# Refining a nanobody against ALG13

The target is UDP-N-acetylglucosamine transferase subunit ALG13 from an unclassified Microbacterium.

Target sequence: MPSVLDEFDAFASEAPEHALRVFVTLGTIRPYRFDALVEGVLSSGVATDSTVWQLGVTSRAGLPGKVFEQMSSAAFDEAVAEADVVVTHAGVGSILALLNAGKFPIVVARRRARGEHVDDHQLQAAALIERTGVGVVAEPHEVTPGLVEHAARMRVLAR

Starting nanobody, numbered sequentially along the chain: QVQLQESGGGLVQAGGSLRLSCAVSGSLSGIVNMGWYRQAPGKQREFVASISRGGRTKYRDSVKGRFTISRDNAKNTVYLQMNSLKPEDTAVYYCNAFKLSGGSLAKLEDYWGQGTQVTVSS

All structures and binding outcomes described here are computed predictions, and none has been measured.

## CDR3 and its salt bridge

What happens when the binder's CDR3 takes G102->R and D110->Y together? Predicted affinity falls sharply. G102 only grazes target E130, whereas D110 forms a salt bridge with target R153 that a neutral tyrosine cannot replace. The candidate has no reliable bound structure, and either mutation could be responsible.

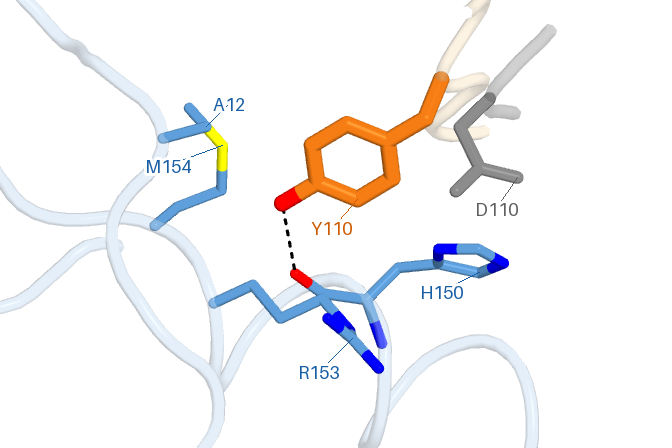
Binder D110->Y beside target H150 and R153, with the old side chain gray, the new one orange and target residues blue. These views use one predicted model apiece and draw its polar contacts as dashes; the discussion ignores those that don't recur across predictions.

How does D110->A fare alone? It too brings a steep fall in predicted affinity. Alanine adds no bulk, so the likely cause is the loss of the negative charge facing target R153. The starting nanobody remains the parent sequence, on which the next candidate is built.

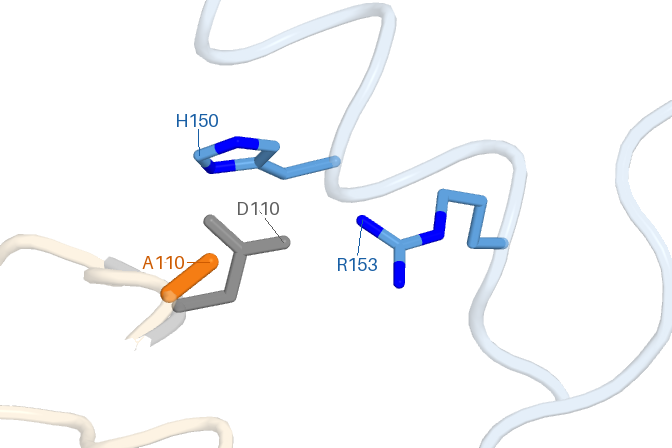
Binder D110->A, overlaid on the parent's pose, near target H150 and R153.

## The CDR2 edge and the CDR3 packing surface

What do S52->Y and G54->L do in CDR2? Predicted affinity drops far below the parent's. S52 hydrogen-bonds to target D9 and rests against target F11, while G54 just reaches D9. Larger, more hydrophobic side chains may crowd this acidic spot, though their effects cannot be separated.

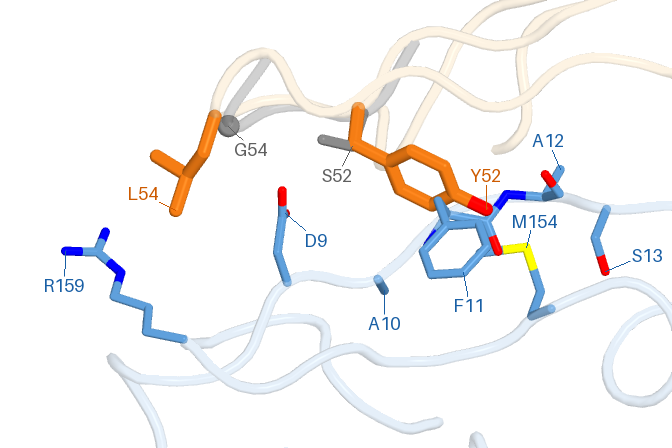
Binder S52->Y and G54->L, overlaid on the parent's pose, near target D9, F11 and R159.

And if CDR3 takes L100->F? The result is a large fall in predicted affinity. L100 lies against target G133 and V136. Glycine lets a neighbour come close to the backbone, and that surface may suit a branched leucine better than a broad, rigid ring.

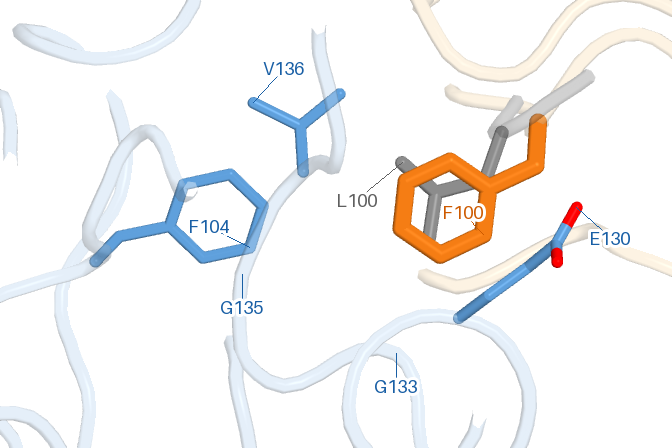
Binder L100->F among target F104, G133 and V136.

Back in CDR2, how do S52->T and G54->N perform? Predicted affinity rises, and this candidate becomes the parent sequence. T52 keeps the hydrogen bond to target D9 and the contact with target F11, and now packs against D9 too. N54 adds its own hydrogen bond to D9 and touches target R159.

Elsewhere, binder Y37 and R53 gain hydrogen bonds to the backbones of target S13 and R131, respectively. Compact hydrogen-bond donors are natural partners for an aspartate, which may explain the gain, but neither mutation can be credited alone.

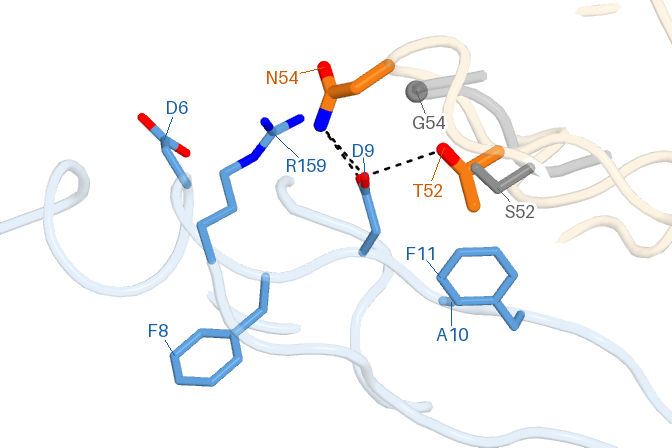
Binder S52->T and G54->N with target D9, F11 and R159.

What follows from N54->W in the same loop? Predicted affinity falls heavily, and the nanobody can no longer be placed with confidence. The mutation removes the small amide that bonds to target D9 and sits against target R159. A bulky indole probably cannot reproduce that fit beside charged side chains.

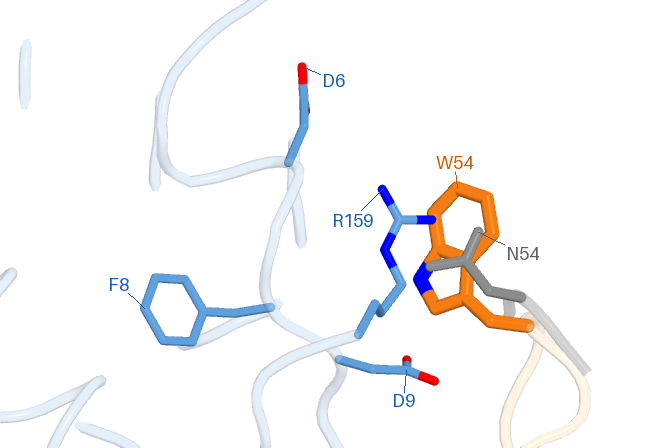
Binder N54->W near target D9 and R159.

## Where CDR3 meets the target helix

How does CDR3 respond to F98->Y with D110->T? Predicted affinity falls a long way. F98 nestles among target A12, H150, R153 and M154. In this parent, D110 hydrogen-bonds to target H150 as well as pairing with R153. Losing the charge could be enough to explain the result, so the effect of the tyrosine hydroxyl is unknown.

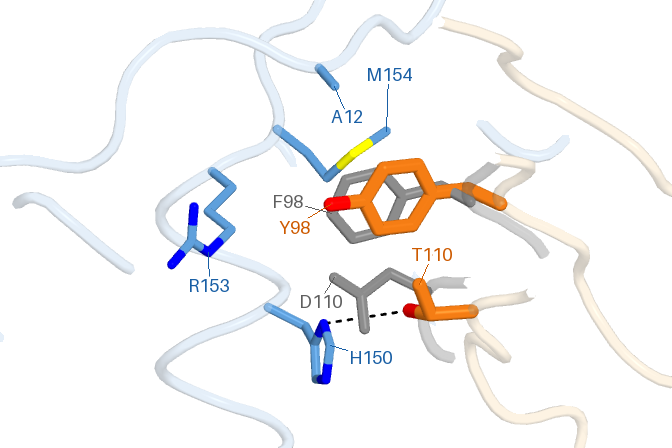
Binder F98->Y and D110->T with target A12, H150, R153 and M154.

What about F98->M with D110->S? Again, the fall in predicted affinity is large. Methionine is hydrophobic but lacks the flat ring that F98 sets against the target, and serine cannot form a salt bridge with target R153. Either loss may contribute.

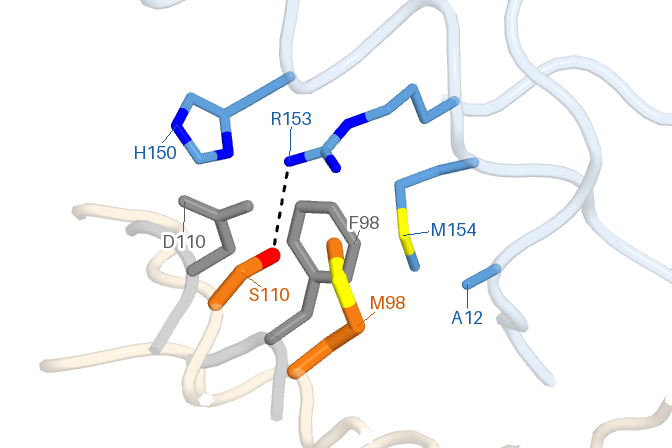
Binder F98->M and D110->S beside target A12, H150, R153 and M154.

## The target's N-terminal strand and the surrounding rim

What comes of pairing T52->A in CDR2 with S104->Y in CDR3? Predicted affinity drops steeply. Alanine lacks the hydroxyl that bonds to target D9, a plausible cost. S104 only brushes target E142, but a tyrosine there needs much more room and could bring a penalty of its own.

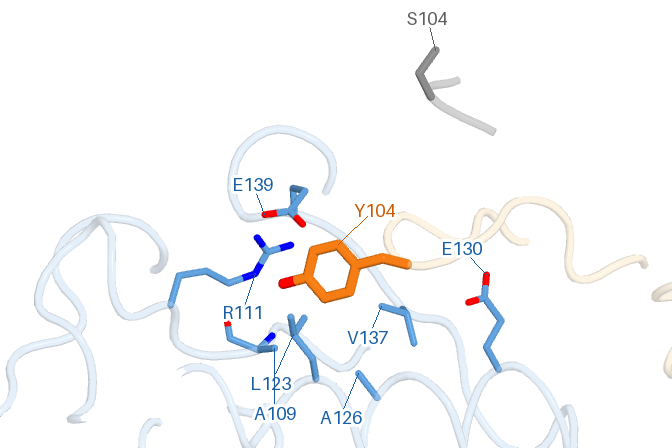
Binder S104->Y, overlaid on the parent's pose, near target E130, V137 and E139.

Does the CDR2 mutation K58->S change anything? Predicted affinity falls sharply, so the parent sequence keeps K58. The lysine lies against target F11, and shortening it may cost packing in this particular setting. With no trustworthy structure for the candidate, that modest contact does not explain the size of the fall.

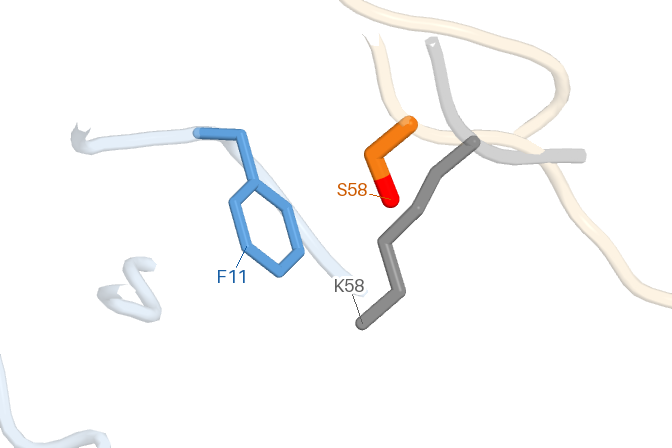
Binder K58->S next to target F11.

What does N33->S do in CDR1? Predicted affinity rises, and S33 joins T52 and N54 in the parent sequence. N33 hydrogen-bonds to the backbones of target A10 and A12. Serine gives up the A10 bond but keeps the one to A12 and still touches target F11.

Meanwhile, binder R56 gains a salt bridge with target D9, and binder K58 reaches target L157. The smaller residue may let CDR2 settle more favorably along the strand. A local loss can accompany a gain across the wider interface.

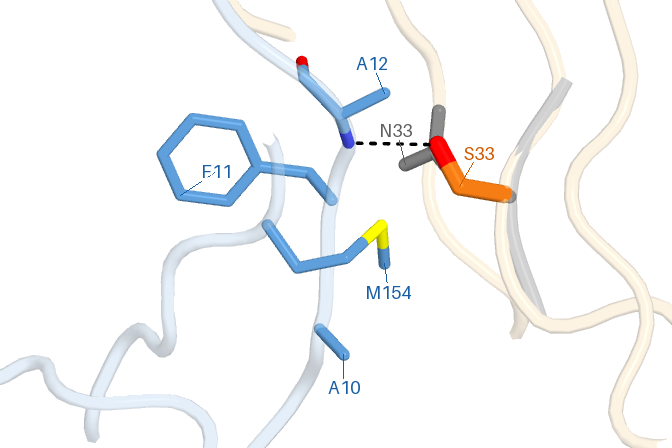
Binder N33->S alongside target A10, F11 and A12.

How do S33->K in CDR1 and T52->L in CDR2 compare with this new parent? Predicted affinity ends up far lower. They remove the hydroxyls that bond to the target's A12 backbone and D9. Lysine is probably too long for its site, and leucine's side chain cannot hydrogen-bond, though each one's share is unknown.

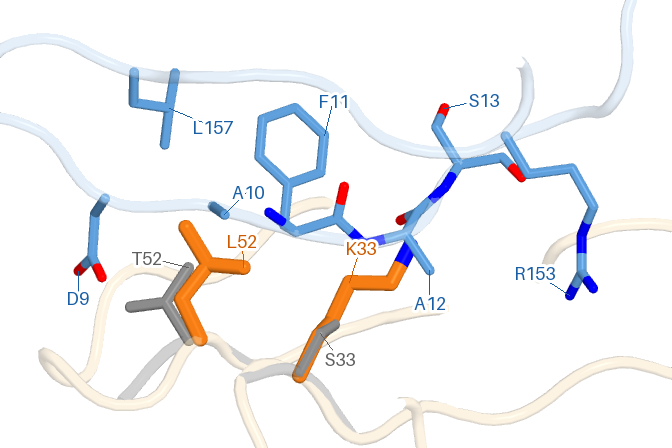
Binder S33->K and T52->L, overlaid on the parent's pose, near target D9, F11 and A12.

What if R53->E in CDR2 accompanies K107->R in CDR3? A large fall in predicted affinity follows. R53 hydrogen-bonds to the backbones of target R131 and T132, and glutamate cannot take over as a donor. K107 forms a salt bridge with target E142, which arginine could in principle keep. The charge reversal is the likelier cause, but it is not tested alone.

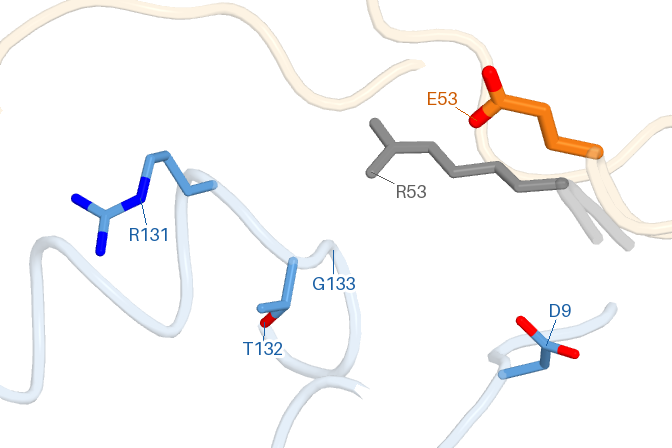
Binder R53->E near target R131, T132 and G133.

Where do the CDR3 mutations N96->Q and L100->W lead? Predicted affinity falls steeply. N96 makes only glancing contact with target A12 and R153, while L100 fits against target G133 and V136. The result agrees with L100->F in suggesting that rings fit poorly there, although the longer glutamine may also matter.

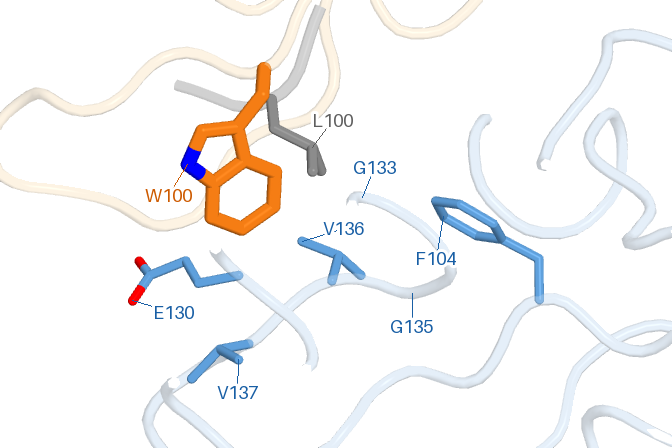
Binder L100->W among target F104, G133 and V136.

What is the effect of combining T52->S and K58->S in CDR2? Predicted affinity rises, and both pass into the parent sequence. S52 keeps the hydrogen bond to target D9 but loses threonine's packing. S58 still touches target F11, though no longer L157. Binder S50, N54 and R56 gain packing against target A12, R159 and F11, respectively, while hydrogen bonds from binder Y37, F47 and R53 to target S13, E14 and R131 disappear.

These trades do not clearly explain the gain. Still, K58->S alone is strongly unfavorable beside N33 and T52, yet belongs to an improved candidate beside S33 and S52. Its effect appears to depend on those neighbours.

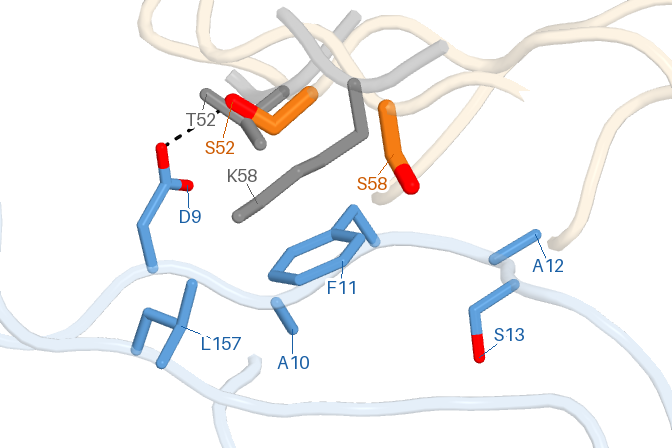
Binder T52->S and K58->S with target D9, F11 and L157.

## Between target A12 and the helix

How does a candidate with S50->R in CDR2 and F98->H in CDR3 behave? Its predicted affinity falls greatly. S50 hydrogen-bonds to the backbone of target A12, where arginine may not fit. Histidine also offers a smaller, more polar ring than F98 to target A12, H150, R153 and M154. Either could disturb this junction.

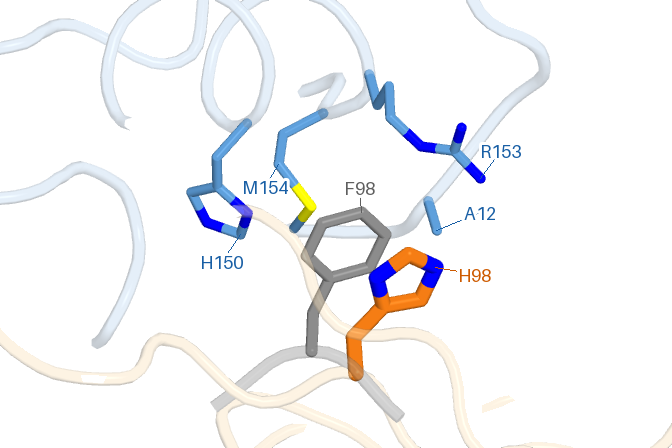
Binder F98->H among target A12, H150, R153 and M154.

And S50->P in CDR2 with D110->A in CDR3? Predicted affinity drops sharply. Proline removes the hydroxyl that bonds to target A12 and constrains the binder's backbone, while alanine forfeits the polar contacts with target H150 and R153. Since D110->A alone is already costly in the starting nanobody, this says little about proline.

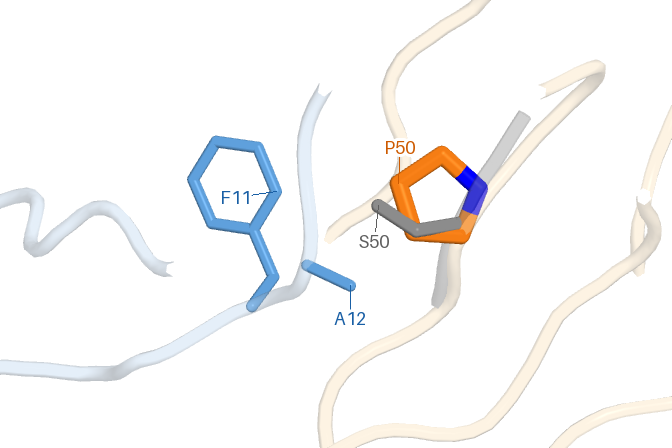
Binder S50->P beside target F11 and A12.

## What the target wants from a binder

The best design is the candidate produced by T52->S and K58->S, with a predicted affinity far above the start and a confidently modelled interface. Position 52 has returned to serine, so its net mutations are N33->S, G54->N and K58->S.

Final sequence: QVQLQESGGGLVQAGGSLRLSCAVSGSLSGIVSMGWYRQAPGKQREFVASISRNGRTSYRDSVKGRFTISRDNAKNTVYLQMNSLKPEDTAVYYCNAFKLSGGSLAKLEDYWGQGTQVTVSS

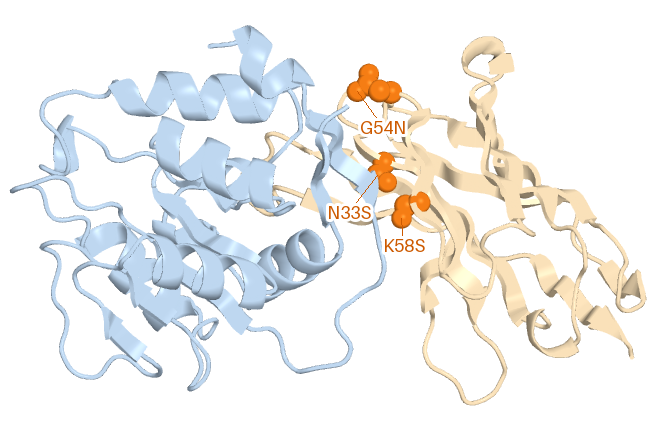
The whole final complex, with the target pale blue, the binder pale orange and side chains that differ from the start as orange spheres.

Along the target's N-terminal strand, the predictions favor compact polar side chains. Binder S33 and S50 bond to the backbone of target A12, while serine or threonine at 52, asparagine at 54 and R56 surround target D9. Serine at 58 is supported only alongside S33 and S52.

In CDR3, they favor keeping D110 opposite target H150 and R153, and L100 against target G133 and V136, each backed by a single mutation. The case for the binder's aromatic F98, small S50 and positive R53 and K107 is less direct, since these change only in pairs. Framework Y37, F47 and R60 contact target R153, S13 and E14, respectively, but are untested.

The predictions argue against removing the charge at binder position 110 or placing large rings at 54 or 100. With less certainty, they also discourage losing the hydroxyl at 52, reversing the charge at 53 and putting long side chains at 33 or 50.